Q: What is the target?

A: A YciI family protein from Telluribacter, possibly just one domain of it. All structures and binding outcomes here are computed rather than measured.

Q: Here are the starting sequences.

Target: MLYVIHAYDYTDEQALQRRLEVRPQHLETVRQLKADGHFVIGGALLSPDDQMIGSMMVVDFADETSLRQWLDHDPYVQGRVWEKIDVKPFREAKV

Minibinder, 76 residues: MTEAEIRALAREALEKYKLNLDDAEDRDLFVQAVALLARQQGLLSKKEDLALIRRIRAEFYRSEGMSAPEFLRRLQ

Co-folded model of the target and the binder:
């Protein structure tokens, strides 16, 4: 099942510093997810002024429980980079 | 802020956060990281962040495809 994830960063003055500090570990977990065939597309969400405010990913997991277990170990969750995480089942349109 | 100060902050941001200026996401983070470091060092107020971000981003636009060492030289 595909899932779309919208994650939004904390907005305190230290939030960007936390993202910058844990980002290497986060990218490593995403590379492993991609190598395991679970990653479709993802990247940064930007404000109109091109400031990084969150992340979006489309991922392939057996169910939402397995996805939520994976998210709980993401460095951006454990490091308090992502404040709010919305998960929706996703169906790709064939165009 | 002087150009020498911006160049020093840019070098620090690239080294500290292992940013690759060939990557678009890394360029977005680099601009924000320079503003962050400037504020932490008392060289910038929060009100001035956006102006610095726009200035650095304009230099990236003019320097597309430029290596990090080349970009740092343009900040002179």
């Amino acid at each position: 099942m595909l899932y779309v994830i919208h994650a939004y960063d904390y907005t305190d003055e230290q939030a960007l510093q936390r993202r910058l500090e844990v980002r290497p570990q986060h990218l490593e977990t995403v590379r492993q997810l991609k190598a395991d065939g679970h990653f479709v597309i993802g990247g940064a969400l930007l404000s109109p002024d091109d400031q990084m405010i969150g992340s979006m990913m489309v991922v392939d997991f057996a169910d939402e429980t397995s996805l939520r277990q994976w998210l709980d170990h993401d460095p951006y969750v454990q490091g308090r980079v992502w404040e709010k995480i919305d998960v929706k089942p996703f169906r790709e349109a064939k165009v | 802020m002087t150009e020498a100060e911006i160049r020093a902050l840019a070098r620090e941001a690239l080294e500290k956060y292992k940013l690759n200026l060939d990557d678009a996401e890394d360029r977005d983070l680099f601009v924000q990281a320079v503003a962050l470091l400037a504020r932490q060092q008392g060289l910038l107020s929060k009100k001035e962040d956006l102006a610095l971000i726009r200035r650095i981003r304009a230099e990236f636009y003019r320097s597309e495809g430029m290596s990090a060492p080349e970009f740092l030289r343009r900040l002179q």

Where is the site?

A: It spans the target's helical residues Leu16, Gln17, Leu20, Glu21, Arg23, Pro24 and Leu27, strand residues Gly43, Ala44 and Leu46, and a loop from Asp49 to Met52. The binder meets it mainly with its second helix. Each design is compared with the parent, the best so far.

Q: What is the expected effect of A24P with D26G?

A: They are expected to enhance binding, and this becomes the parent. Position 26 gives up its salt bridge to target Arg23, and binder Asp23 forms one instead. Pro24 makes no lasting contact. Proline and glycine may reshape the start of helix 2, but their contributions cannot be separated.

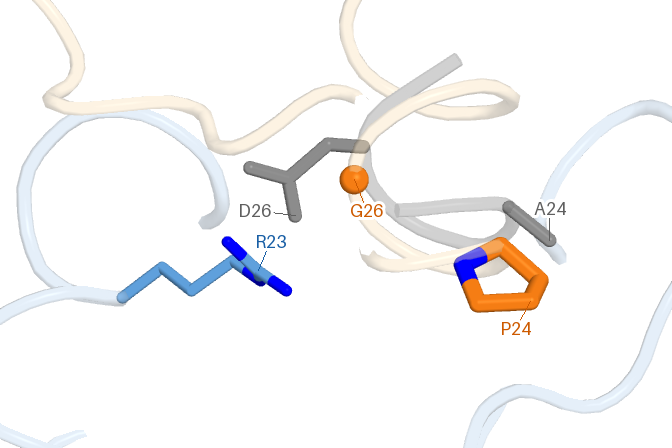
D26G and A24P near target Arg23, with old side chains gray, new ones orange and target residues blue. Each close-up shows one of several predicted models, with close polar atoms joined by dashes; the description keeps to bonds found in a majority of the models.

Q: What impact do D23E and L50V have on binding strength?

A: Predicted strength is about the same, so the parent stays. The binder's longer Glu23 still pairs with target Arg23, suggesting either acid serves. In helix 3, Val50 loses only a faint contact with target Gln51.

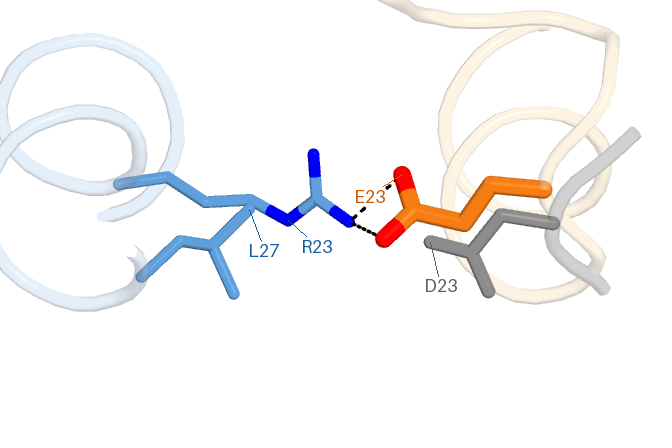
D23E with target Arg23 and Leu27.

Q: How do A33M and L36S alter the interaction?

A: The modelled interaction is diminished. In helix 2, Met33 reaches target Leu16 as well as Leu20, but little Ser36 loses leucine's contact with target Gln17. Hydrogen bonds from binder Glu25 and Gln40 also vanish, so the helix may sit less well.

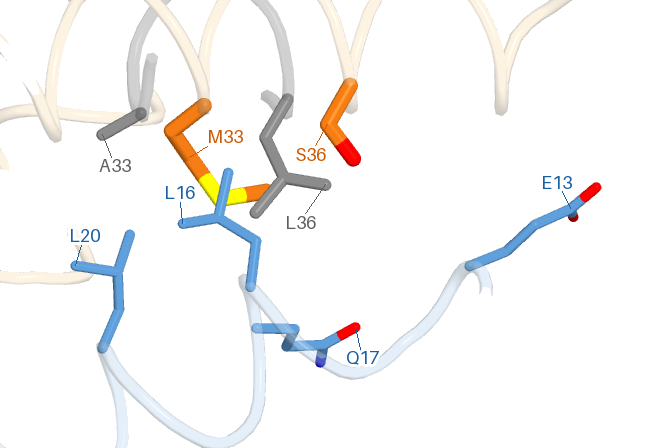
A33M and L36S with target Glu13, Leu16, Gln17 and Leu20.

Q: Does the design with D23V and E25F bind better or worse?

A: Far worse, by prediction, with no reliable placement on the target. Both binder acids pair with target Arg23 in the parent, and Glu25 also hydrogen-bonds to the target's Ala44 backbone. Hydrophobic side chains can do neither job.

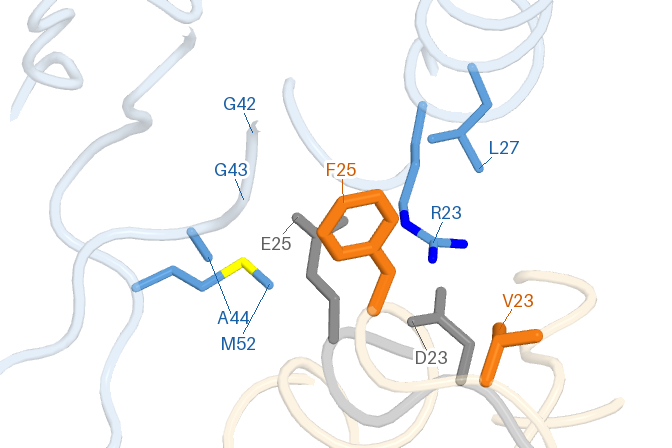
E25F and D23V with target Arg23, Ala44 and Met52.

Q: How would you characterise L36Q with R57K?

A: Unfavourable: predicted binding suffers. Binder Gln36 hydrogen-bonds to target Gln17, and Lys57 in helix 3 gains a salt bridge to target Asp50. The added contacts do not explain the decline, though exposed polar pairs often gain little over bonding to water.

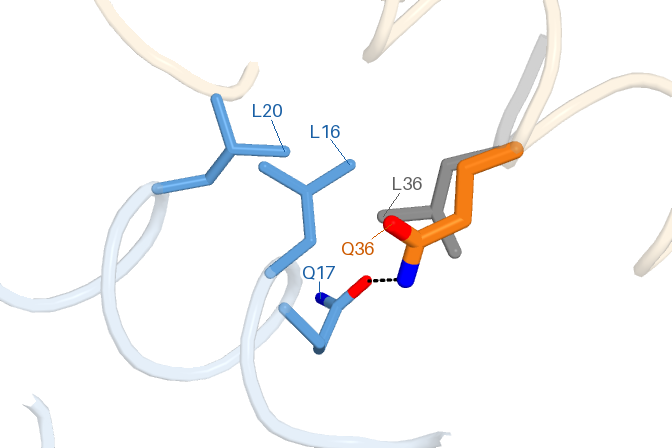
L36Q with target Leu16, Gln17 and Leu20.

Q: What should L19M and L29E do to binding?

A: They are expected to diminish it greatly. Met19, in a binder loop, only grazes target Leu20, where leucine rested against it. Binder Glu29 gains salt bridges to target Arg19 and Arg23, but lies against Leu20 and Met52, where sheltering a charge from water is probably costly. Binder Gln32 also loses its hydrogen bond to the Met52 backbone.

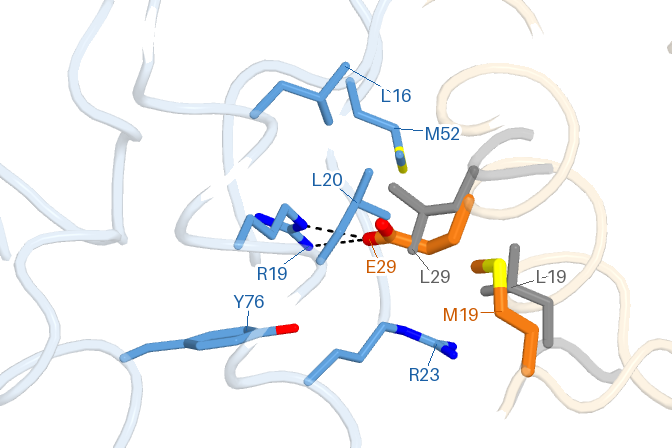
L29E and L19M with target Arg19, Leu20, Arg23 and Met52.

Q: And the impact of L29E with D49E?

A: Predicted binding strength falls sharply. Binder position 49 has no stable contact either way, while Glu29 again bridges to target Arg23 beside Leu20 and Met52. The repeat suggests that this greasy patch dislikes a carboxylate.

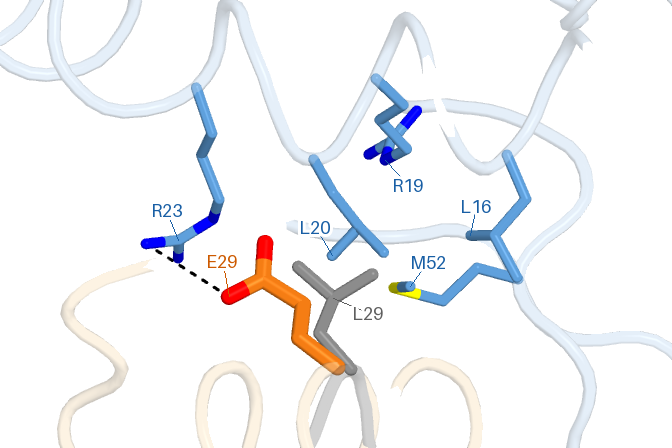
L29E with target Leu20, Arg23 and Met52.

Q: How does the interaction change with E3D and S45P?

A: It is predicted to be enhanced, making this the parent. Neither position, in helix 1 and a loop respectively, holds a target contact. Binder Glu25 now also leans on target Arg23, while binder Arg57 leaves target Asp50. Proline may stiffen the loop, but the contacts offer no clear explanation.

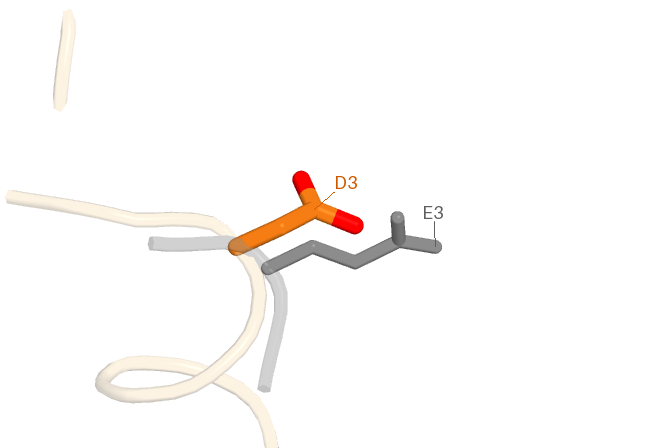
E3D, with no target residue close enough to be drawn.

Q: Is binding better or worse with G26D and P45S?

A: Worse, as modelled. Both swaps restore starting residues. Binder Asp26 regains its bridge to target Arg23, but binder Asp23 loses its own, and binder Tyr17 and Lys18 part from target Glu21 and Pro24. Ser45 makes no steady contact. New contacts from helix 3 to target Asp49 apparently do not compensate.

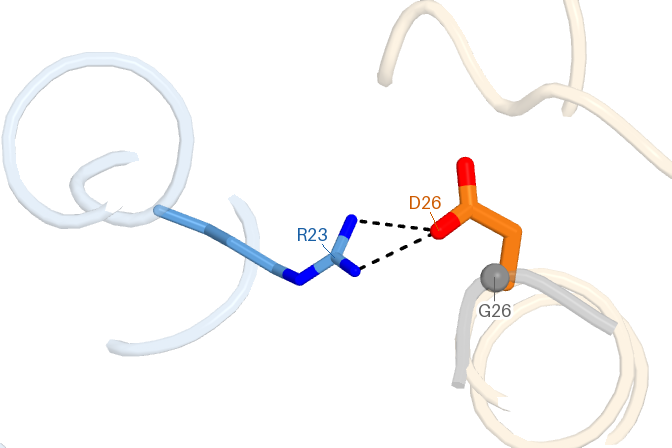
G26D with target Arg23.

Q: How do E25Y and Q32S fare?

A: Very unfavourably: predicted binding suffers badly, and the complex cannot be modelled with confidence. Tyrosine lacks binder Glu25's charge for target Arg23, and serine is probably too short to replace binder Gln32's hydrogen bond to the target's Met52 backbone.

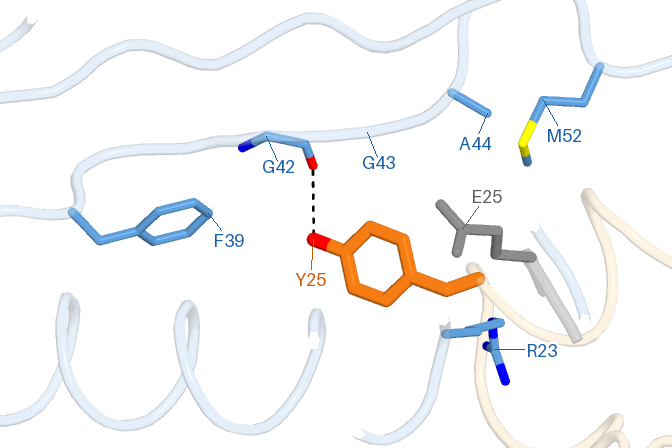
E25Y with target Arg23, Ala44 and Met52.

Q: What is expected of Y17F with L36Q?

A: They are expected to weaken binding greatly. Phe17, in helix 1, keeps tyrosine's contacts with target Leu20 and Glu21, and binder Gln36 again hydrogen-bonds to target Gln17. Binder Glu25 lies less closely against target Arg23. Gln36 recurring in a poorer design casts suspicion on it, but the missing hydroxyl could matter too.

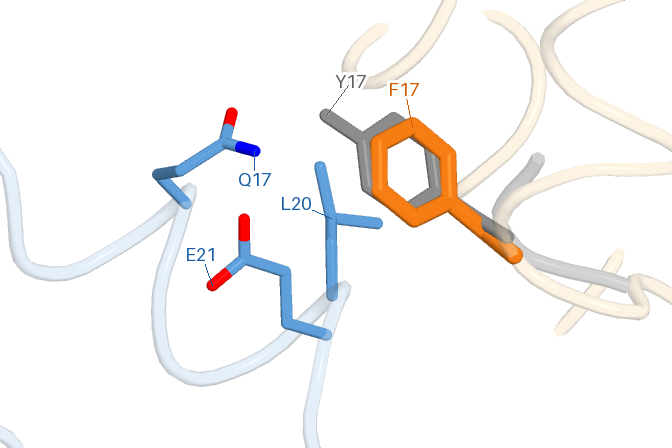
Y17F with target Gln17, Leu20 and Glu21.

Q: What happens to binding strength with E25D and Q32M?

A: It drops steeply in the prediction. Binder Asp25 keeps the bridge to target Arg23 but, being shorter, loses the Ala44 backbone. Binder Met32 nestles against target Leu16, Gln51 and Met52 without glutamine's hydrogen bond. Charge and bulk alone seem insufficient when both backbone bonds go.

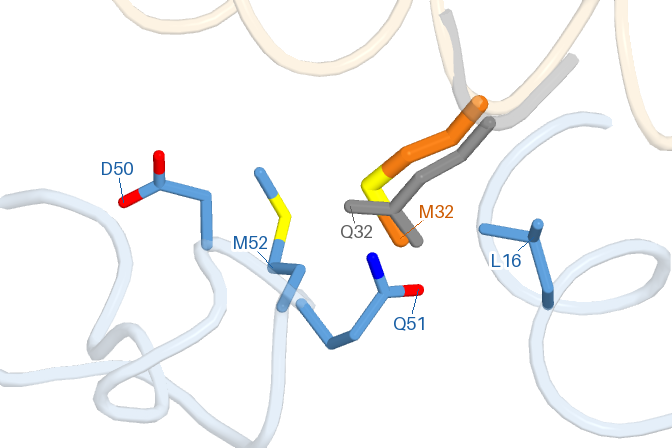
Q32M with target Leu16, Gln51 and Met52.

Q: How do L29A and L44A affect the interaction?

A: The computed interaction is enhanced, and this design becomes the parent. Binder Ala29 gives up target Leu20 and Arg23 and keeps Met52, which binder Gln32 now also rests against. A smaller side chain may let helix 2 settle closer, despite bringing binder Asp28 near the like-charged target Asp50. The loop swap at 44 has no lasting contact but could contribute.

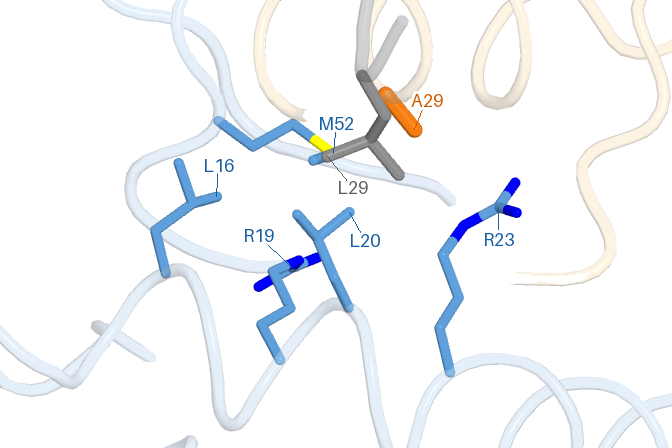
L29A with target Leu20, Arg23 and Met52.

Q: Do R39V and Q40H bind better or worse?

A: Worse, according to the prediction. Further along helix 2, Val39 loses arginine's faint contact with target Leu16, and His40 merely brushes target Gln17. The loss of Gln40's hydrogen bond there is a plausible cause.

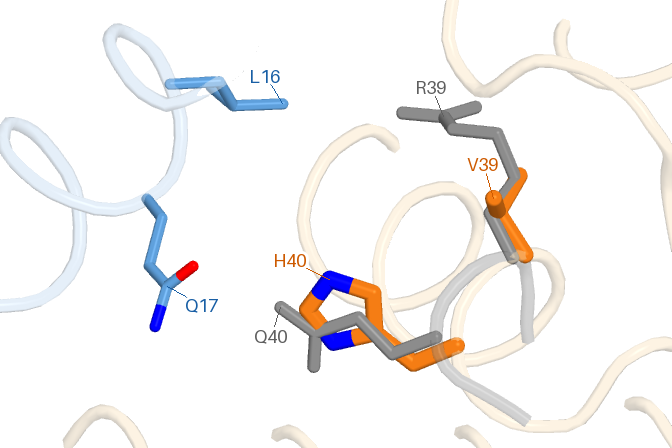
Q40H and R39V with target Leu16 and Gln17.

Q: How would you describe the effect of A29E with Q40D?

A: Strongly unfavourable for predicted binding, leaving no trustworthy model of the complex. A charge again replaces the binder's nonpolar contact with target Met52, and the shorter Asp40 may be unable to reproduce glutamine's bond to target Gln17.

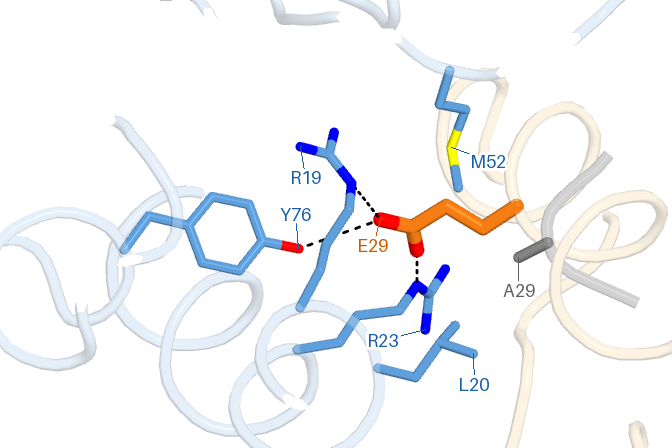
A29E with target Arg19, Leu20, Arg23 and Met52.

Q: What effect is expected from G26V and A29V?

A: Binding is expected to be much weaker. Binder Val26 skims target Arg23 and Val29 still meets target Met52, yet binder Glu25 loses its hold on target Ala44, hydrogen bond included. Valine's branching suits helices poorly and may shift this stretch. Size alone is a doubtful explanation, since leucine fits at 29 in earlier parents.

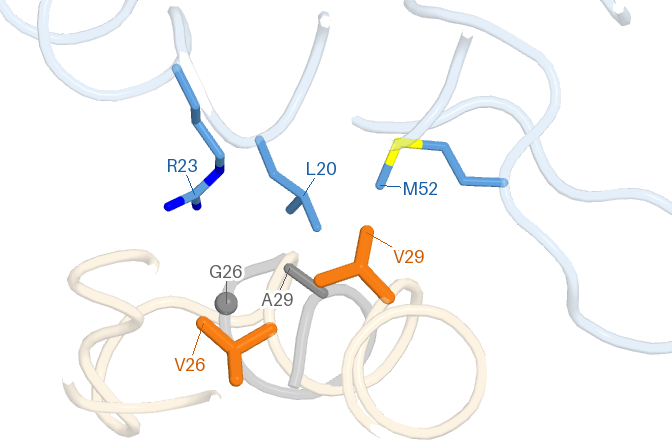
A29V and G26V with target Leu20, Arg23 and Met52.

Q: What is the impact of E25F with L36T?

A: Predicted binding strength decreases drastically, and no dependable binding position emerges. Phenylalanine cannot supply binder Glu25's bonds to target Arg23 and Ala44, and threonine offers less nonpolar surface than binder Leu36 to target Gln17.

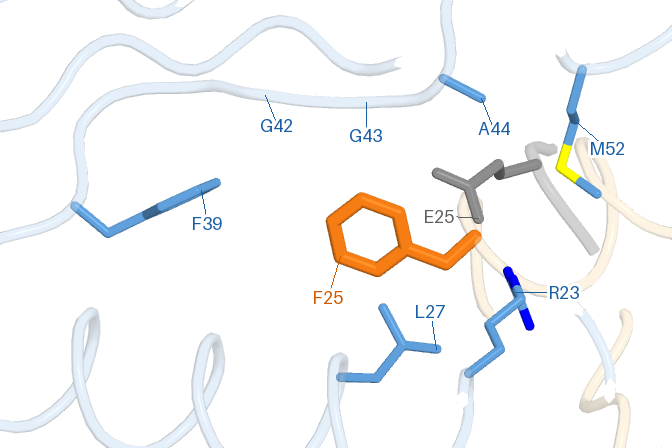
E25F with target Arg23, Ala44 and Met52.

Q: Which design is best overall?

A: The parent carrying E3D, A24P, D26G, L29A, L44A and S45P. It is predicted to bind far better than the start, with a confidently modelled interface.

Final sequence: MTDAEIRALAREALEKYKLNLDDPEGRDAFVQAVALLARQQGLAPKKEDLALIRRIRAEFYRSEGMSAPEFLRRLQ

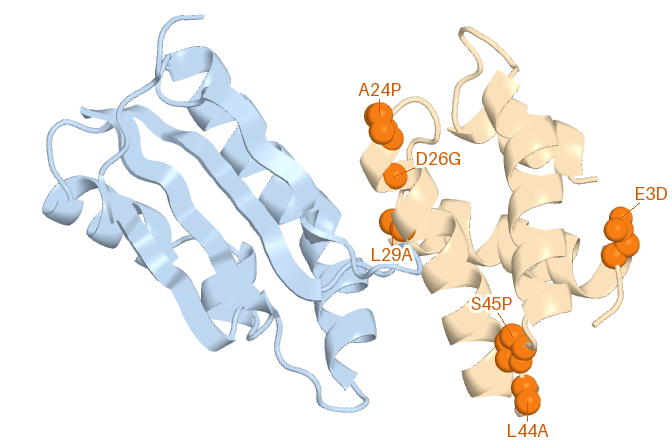
The whole final complex, with the target pale blue, the binder pale orange and side chains that differ from the start as orange spheres.

Q: What does this target want from a binder?

A: Since swaps come in pairs, single-position lessons are inferences. The predictions favor glutamate at binder position 25, reaching both target Arg23 and the Ala44 backbone, and glutamine at 32, bonding to the Met52 backbone. They favor an acid at 23 for Arg23, glycine at 26 alongside proline at 24, and alanine at 29 against Met52. The best design also keeps binder Tyr17 and Ala33 on target Leu20, and binder Leu36 and Gln40 on target Gln17.

They disfavor aromatic or shortened side chains at 25, glutamate at 29, valines together at 26 and 29, and polar replacements at 36. Extra salt bridges alone do not improve predicted binding, whereas every improved design preserves both hydrogen bonds to the target's backbone.